The target is a DUF6869 domain-containing protein from Gammaproteobacteria; the sequence shown may be one domain of it.

Target sequence: MNALPELVSAYLIHYRSKDDALAWAYEAVDCAMHDLEHGVSLCLALIEAATNDAEIAYVASGPLEDLLTRVGCAAAEALEAPARRSSKVRLALSCVWLSPKASAYKKWYSLTQQYAYKNQGVGF

Starting binder, 64 residues: NIYEELKEALKDGSMSPRRVLYYLLHYFPISKEIEKKIKKAIENKPSEEEVIEIIEEVEEEEKQ

Folding the sequences together gives this model.
């Protein structure tokens, strides 16, 4: 795995330009969304590196949703402190869709209600 | 076909509007015009109807 800042940069550049040479970053991020520690760290880095609400919503609907779905409740628990500290994390969480049957659903829903984000045009 | 499957997933709630748009960006050949439309839609709380229209536009461009 490349250094975290390099992977984060490549992933977002891939979104912005669809440069096939950067497709490895999409694959690397997808792969990391099966691991609690690495997946949470990477999602937070992606959210903080995002330059606008569209990029935050993109990260939320892809890797963040995958992390919450695949890792489950432990990932939602790990995101509580970041959600307290960062409006970007709160916005990202508000853009996620989870099945009511998902193990992370109750904790994720609680986070979205406890730290509600009111930015129009992005959140659910 | 895959376009109808995406529309059905959207209608039955298996995939959210944003998730479908994310999928189109990564797995489908799309023009720059559609790419810009998708990115703007992701930002702006896309409706089911808006996403269905985008799916149909992608399918139509593929035929050309």
């Amino acid at each position: 795995m490349n250094a975290l800042p390099e992977l984060v940069s490549a992933y977002l550049i891939h979104y912005r330009s669809k440069d096939d040479a950067l497709a490895w970053a999409y694959e690397a991020v997808d792969c990391a969304m099966h691991d609690l520690e690495h997946g949470v760290s990477l999602c937070l880095a992606l959210i903080e590196a995002a330059t606008n609400d569209a990029e935050i919503a993109y990260v939320a609907s892809g890797p963040l949703e995958d992390l919450l779905t695949r890792v489950g409740c432990a990932a939602a628990e790990a995101l509580e402190a970041p959600a307290r500290r960062s409006s970007k994390v709160r916005l990202a969480l508000s853009c996620v869709w989870l099945s009511p049957k998902a193990s992370a659903y109750k904790k994720w829903y609680s986070l979205t209600q406890q730290y509600a984000y009111k930015n129009q045009g992005v959140g659910f | 076909n895959i376009y109808e499957e995406l529309k059905e997933a959207l209608k039955d709630g298996s995939m959210s509007p944003r998730r479908v748009l994310y999928y189109l960006l990564h797995y489908f050949p799309i023009s720059k015009e559609i790419e810009k439309k998708i990115k703007k839609a992701i930002e702006n709380k896309p409706s089911e109807e808006e996403v269905i229209e985008i799916i149909e536009e992608v399918e139509e461009e593929e035929k050309q």

No binder described here has been made or tested; the structures and the effects on binding are all computed predictions.

## Ser16→Gln + Leu25→Glu + Lys45→Asn

The Ser16→Gln + Leu25→Glu + Lys45→Asn mutant is thought to leave this binder less able to bind the target than the starting design, which remains the best design so far. Ser16 lies in the loop before the binder's second helix, Leu25 within that helix, and Lys45 in the loop after the third. Neither design is placed reliably on the target, so contacts cannot explain the result. Glu25 puts a charge where a greasy side chain stood, which may hurt, but the three mutations are not separated.

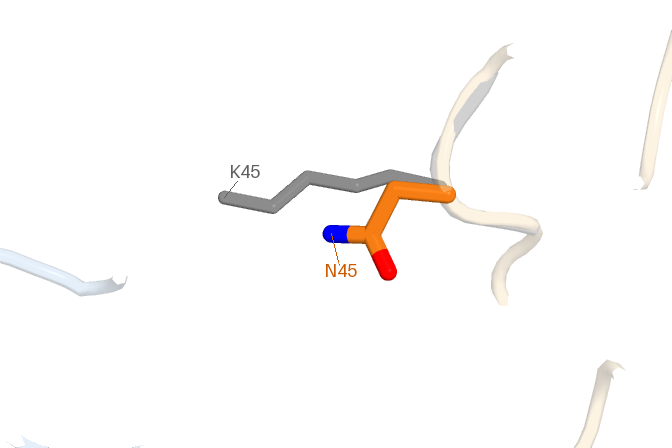
Lys45→Asn, with the old side chain in gray and the new one in orange, the old binder laid onto the new pose; no target residue is close enough to be drawn in blue. Dashes in these pictures mark polar contacts in a single prediction; the discussion ignores those that don't recur across predictions.

## Arg19→Tyr + Glu35→Lys + Lys45→Tyr

Predicted binding with Arg19→Tyr + Glu35→Lys + Lys45→Tyr worsens, and the starting design is kept. Arg19 is in the binder's second helix and Glu35 in its third. The first mutation removes a positive charge, the second reverses a negative one, and the third swaps a charged chain for an aromatic ring. Such changes in charge could plausibly matter, but the model trusts neither pose enough to show which contacts change, and the loss cannot be assigned to any one of them.

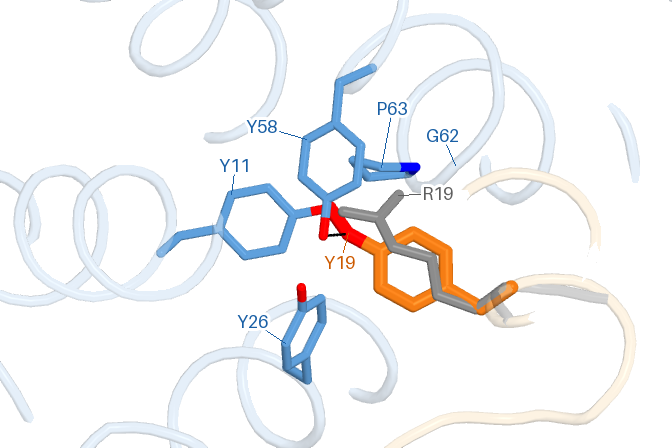
Arg19→Tyr, with the old binder laid onto the new pose, near the target's Tyr11, Tyr26, Tyr58, Gly62 and Pro63.

## His26→Phe

If the binder is given His26→Phe, it will likely bind the target worse than the starting design, which stays the best design so far. Residue 26 sits in the binder's second helix. The mutation replaces a polar ring with a nonpolar one, so lost polarity may be part of the cause. Without a dependable pose before or after, no specific contact can be held responsible.

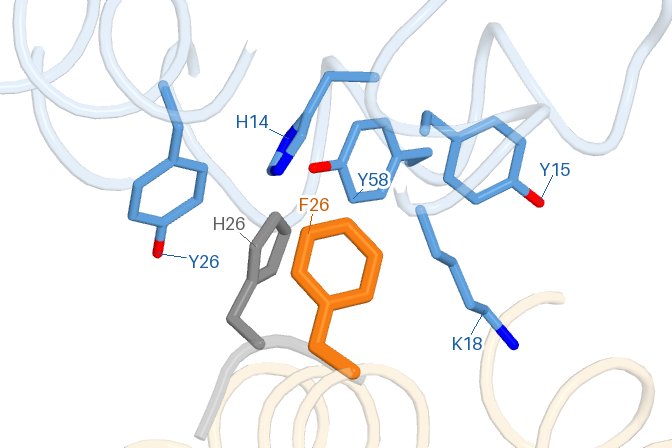
His26→Phe, near the target's His14, Tyr15, Lys18, Tyr26 and Tyr58.

## Leu25→Phe + His26→Gln + Lys39→Arg

The Leu25→Phe + His26→Gln + Lys39→Arg mutant is thought to leave this binder better able to bind the target, and it becomes the best design so far. The starting pose is unreliable, but the new one can be read. In the second helix, Phe25 lies against the target's Tyr15, Lys18 and Tyr58, and its backbone hydrogen-bonds to Lys18. Gln26 touches the target's Tyr26 and Tyr58, with a hydrogen bond to Tyr58. In the third helix, Arg39 contacts the target's Tyr15 and Arg16 and hydrogen-bonds to their backbone. An aromatic ring among tyrosines and an arginine facing backbone are both sensible chemistry, but the gain belongs to the set.

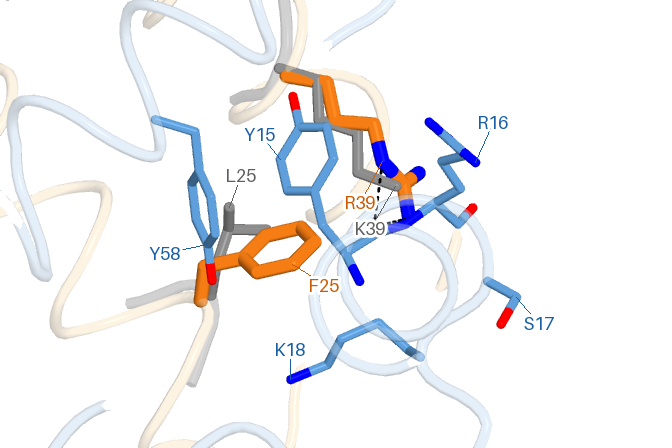
Leu25→Phe and Lys39→Arg, near the target's Tyr15, Arg16, Ser17, Lys18 and Tyr58.

## Phe25→Arg

Predicted binding with Phe25→Arg worsens greatly, so the best design so far is unchanged. Phe25 had been resting on the target's Tyr15, Lys18 and Tyr58; with Arg25 the model no longer finds a placement it trusts. A likely reason is charge: arginine gives up the nonpolar ring and brings a positive group towards the target's own Lys18.

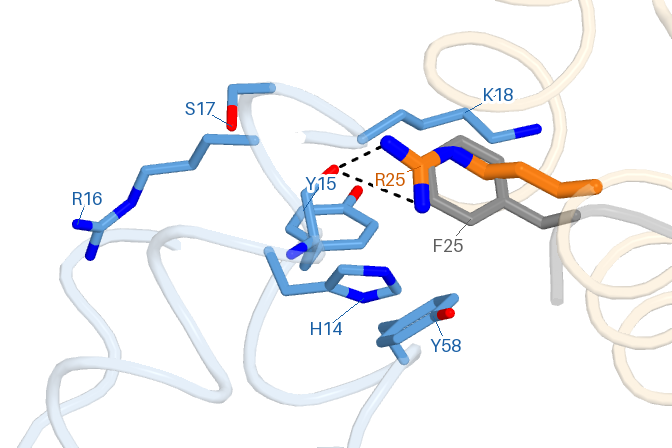
Phe25→Arg, near the target's His14, Tyr15, Arg16, Ser17, Lys18 and Tyr58.

## Gly13→Lys

If the binder is given Gly13→Lys, it will likely bind the target about as well as before, and the mutation is not carried forward. Gly13 sits in the loop between the binder's first and second helices, where it only grazes the target's Trp97. Lys13 makes fuller contact with that ring. The added contact appears to be worth little, perhaps because a long, flexible lysine gains little by settling there.

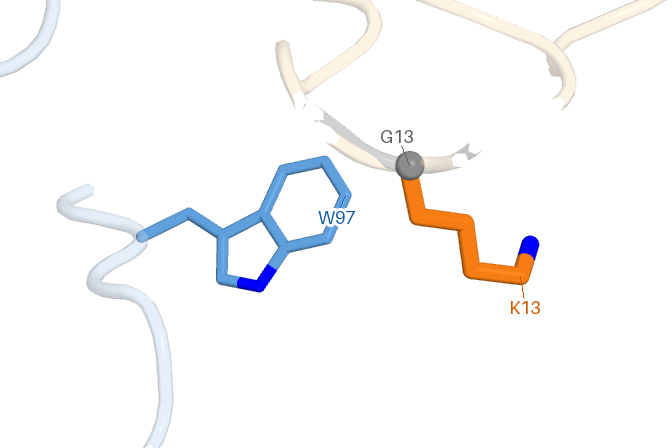
Gly13→Lys, near the target's Trp97.

## Glu35→Asp

The Glu35→Asp mutant is thought to leave this binder less able to bind the target, and the best design so far stands. Glu35, in the third helix, lies against the target's Lys18, a partner of opposite charge. Asp35 keeps the negative charge on a shorter side chain, and the modelled pose is no longer dependable. Reduced reach towards the lysine is a reasonable inference.

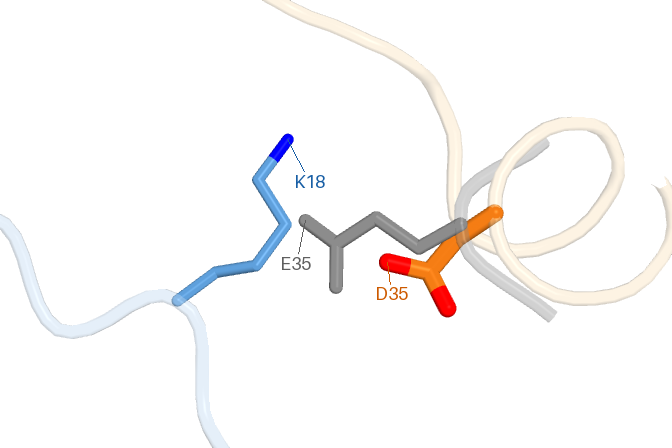
Glu35→Asp, near the target's Lys18.

## Tyr27→Val

Predicted binding with Tyr27→Val holds at about the same level, and the best design so far keeps its tyrosine. Tyr27, in the second helix, contacts the target's Tyr26 and hydrogen-bonds to it. Val27 is smaller, cannot make a side-chain hydrogen bond, and has no lasting contact with the target. Since losing both interactions changes so little, they probably contribute little to binding.

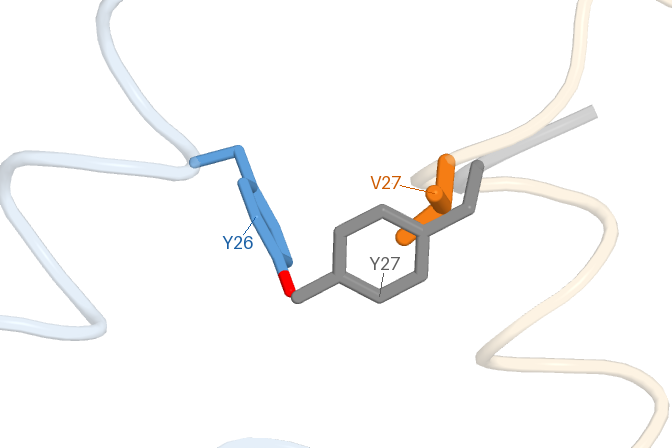
Tyr27→Val, near the target's Tyr26.

## Arg19→Met

If the binder is given Arg19→Met, it will likely bind the target far worse, so the mutation is dropped. In the best design so far, the side chain of Arg19 hydrogen-bonds to the backbone of the target's Ser61 and Gly62 and forms a salt bridge with its Asp66. Methionine is uncharged and can replace neither interaction, which probably explains the damage. The model has no trustworthy pose for the mutant.

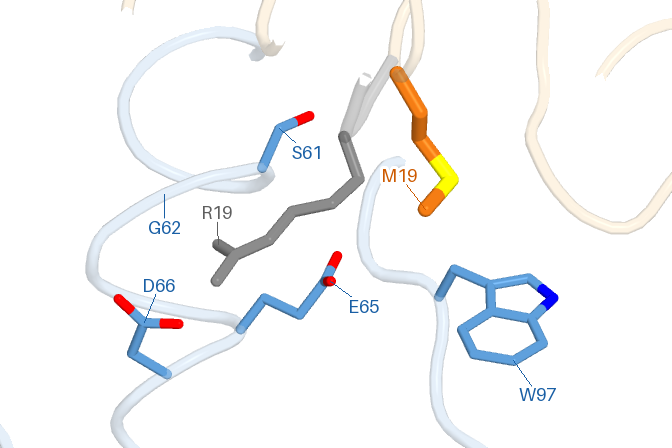
Arg19→Met, near the target's Ser61, Gly62, Glu65, Asp66 and Trp97.

## Glu35→Val + Glu43→Gln + Lys45→Ser

The Glu35→Val + Glu43→Gln + Lys45→Ser mutant is thought to leave this binder less able to bind the target, and the best design so far is retained. Val35 loses the contact Glu35 made with the target's Lys18, although the binder's Ile30 now touches that lysine. Gln43, in the third helix, still meets the target's Ala54 and adds Asp53. Ser45 gives up only light contact with the target's Gly121 to Phe124. Elsewhere, the binder's Arg18 and Lys32 lose hydrogen bonds to the backbone of the target's Val122 and Ser17. Fewer polar interactions may account for the decline, but no single mutation can be blamed.

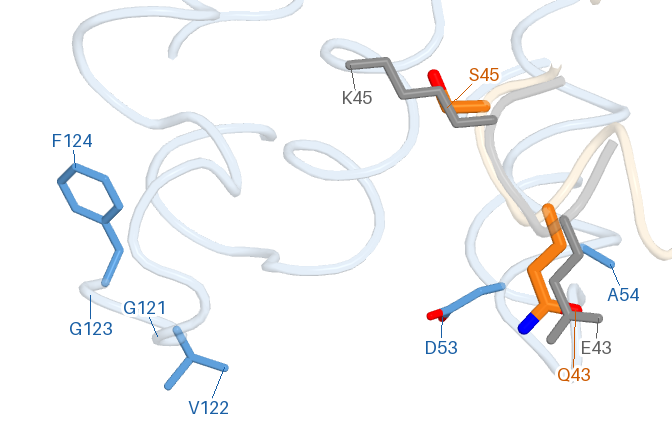
Glu43→Gln and Lys45→Ser, near the target's Asp53, Ala54, Gly121, Val122, Gly123 and Phe124.

## Glu43→Lys

Predicted binding with Glu43→Lys worsens greatly, and the best design so far is unchanged. Glu43 had been touching the target's Ala54, and the mutation reverses its charge. With Lys43 the pose is no longer reliable. One modest contact with an alanine does not explain so large a loss, and its cause stays open.

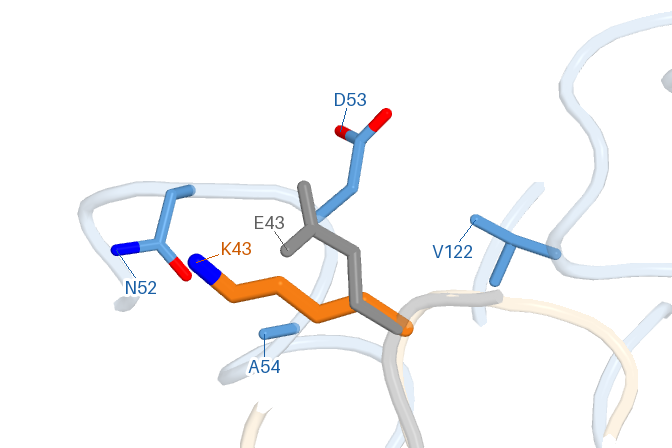
Glu43→Lys, with the mutant laid onto the earlier design's pose, near the target's Asn52, Asp53, Ala54 and Val122.

## Tyr22→Phe

If the binder is given Tyr22→Phe, it will likely bind the target better, and this mutant becomes the best design so far. Tyr22, in the second helix, hydrogen-bonds to the target's Tyr11 and touches Tyr26, Tyr58, Ser61, Gly62 and Pro63. Phe22 keeps the last four contacts but loses those with Tyr11 and Tyr26. Elsewhere, the binder's Arg18 loses its hydrogen bond to the backbone of the target's Val122, and Arg39 its packing against Arg16. The contact list alone would not suggest a gain; perhaps burying a hydroxyl costs more than its hydrogen bond returns.

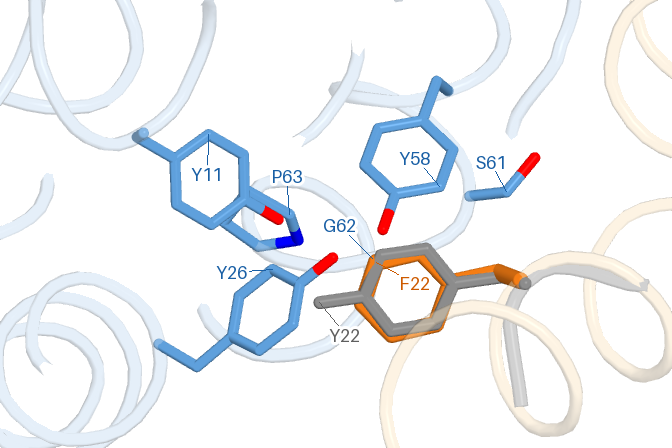
Tyr22→Phe, near the target's Tyr11, Tyr26, Tyr58, Ser61, Gly62 and Pro63.

## Phe25→Val

The Phe25→Val mutant is thought to leave this binder much less able to bind the target, so Phe25 stays in the best design so far. The phenylalanine rests on the target's Tyr15, Lys18 and Tyr58, while the valine mutant has no dependable pose. Valine is nonpolar too, but smaller and without a ring, so greasiness alone is probably not enough here.

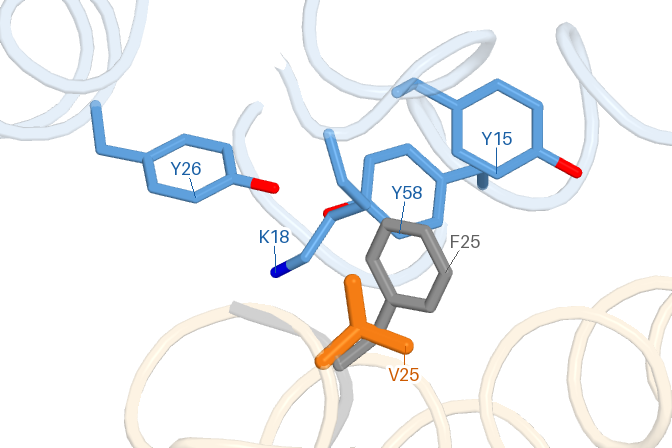
Phe25→Val, with the mutant laid onto the earlier design's pose, near the target's Tyr15, Lys18, Tyr26 and Tyr58.

## Arg18→Leu

Predicted binding with Arg18→Leu improves greatly, and the mutant becomes the best design so far. Arg18, in the second helix, touches only the target's Cys95. Leu18 meets Ala57, Cys95 and Phe124, a largely nonpolar group that plausibly suits leucine better than a charged chain. Around it, the binder's Pro17, Ile30 and Arg39 gain contact with the target's Trp97, Lys18 and Arg16 respectively, while Ile42 loses Tyr58.

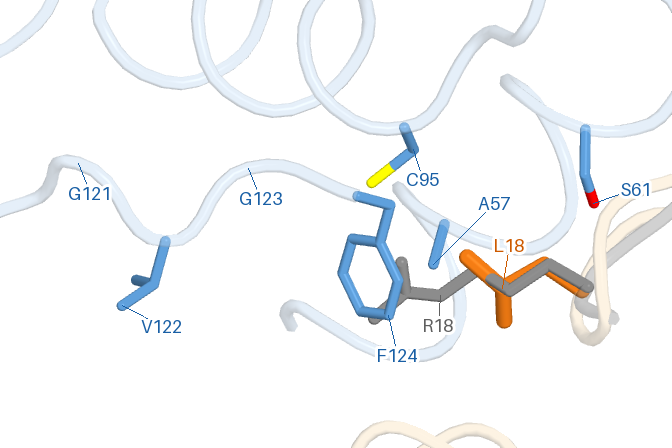
Arg18→Leu, near the target's Ala57, Ser61, Cys95, Gly121, Val122, Gly123 and Phe124.

## Tyr27→Phe + Lys40→Glu + Lys45→Asn

If the binder is given Tyr27→Phe + Lys40→Glu + Lys45→Asn, it will likely bind the target about as well as before, and the best design so far is kept. Tyr27 has only a glancing contact with the target's Asp30, whereas Phe27 lies against Tyr26. Residue 40, in the third helix, has no lasting contact either way. Asn45 loses Lys45's contact with the target's Phe124. Elsewhere, the binder's Phe22 gains Tyr26, Gln26 loses a hydrogen bond to Tyr11, and Arg39 loses its packing against Arg16. These small gains and losses may offset one another.

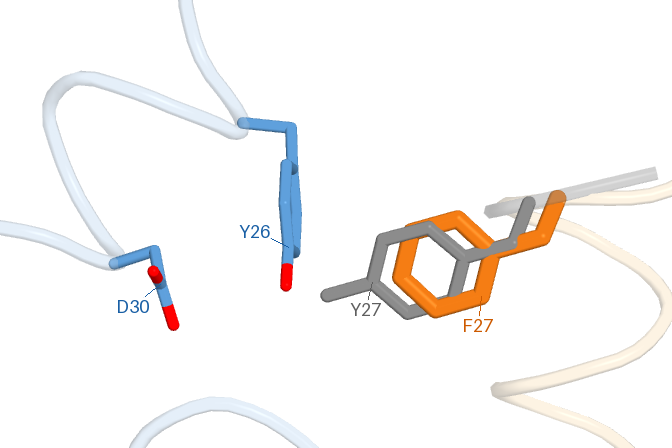
Tyr27→Phe, near the target's Tyr26 and Asp30.

## Arg39→His

The Arg39→His mutant is thought to leave this binder much less able to bind the target, and the best design so far is unchanged. Arg39 contacts the target's Tyr15 and Arg16 and hydrogen-bonds to their backbone; the shorter His39 only brushes Tyr15, which probably explains much of the loss. The pose also shifts. The binder's Phe22 gains Tyr15 and Ala57, and Gln26 gains a hydrogen bond to the backbone of His14, but Leu18 loses Ala57, Phe22 loses Gly62 and Phe25 loses Tyr58.

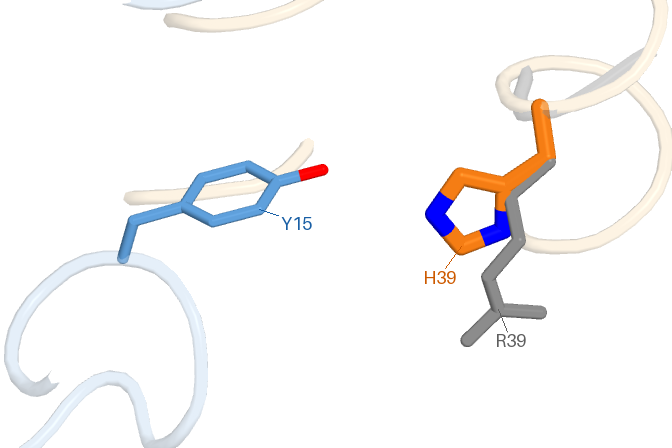
Arg39→His, with the old binder laid onto the new pose, near the target's Tyr15.

## The final design

The best design overall is the Arg18→Leu mutant, which also carries Tyr22→Phe, Leu25→Phe, His26→Gln and Lys39→Arg. It is predicted to bind far better than the starting design, with a confidently modelled interface.

Final binder: NIYEELKEALKDGSMSPLRVLFYLFQYFPISKEIEKKIRKAIENKPSEEEVIEIIEEVEEEEKQ

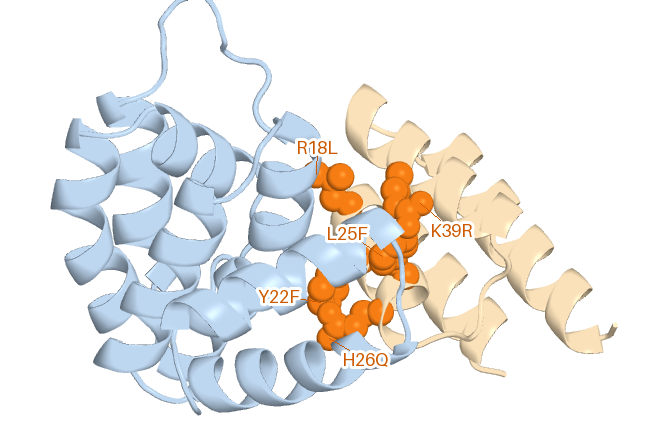
The whole final complex, with the target in pale blue, the binder in pale orange, and the side chains that differ from the start as orange spheres.

## What this target wants from a binder

The predictions favor a second helix that offers nonpolar side chains around one well-placed arginine. Position 18 favors leucine over arginine, beside the target's Ala57, Cys95 and Phe124. Position 22 favors phenylalanine over tyrosine, against Tyr58 and Gly62. Position 25 favors phenylalanine, against Tyr15, Lys18 and Tyr58; arginine and the smaller valine are both predicted to be far worse.

Arginine is favored at position 19, where it reaches the backbone of Ser61 and Gly62 and the acids Glu65 and Asp66, and at position 39, where it reaches the backbone of Tyr15 and Arg16. Methionine at 19 and histidine at 39 are each expected to cost a great deal.

Glutamate is the safer choice at position 35, near Lys18, since even aspartate is predicted to be worse. It is also favored at 43, where lysine is strongly disfavored for reasons the contacts leave unclear. Gln26 belongs to the best design, but its own contribution was never isolated.

Positions 13 and 27 look tolerant, and position 45 may be, though it was changed only alongside others. What the predictions advise against is placing a charge at 18 or 25, shrinking the ring at 25, or giving up the arginines at 19 and 39.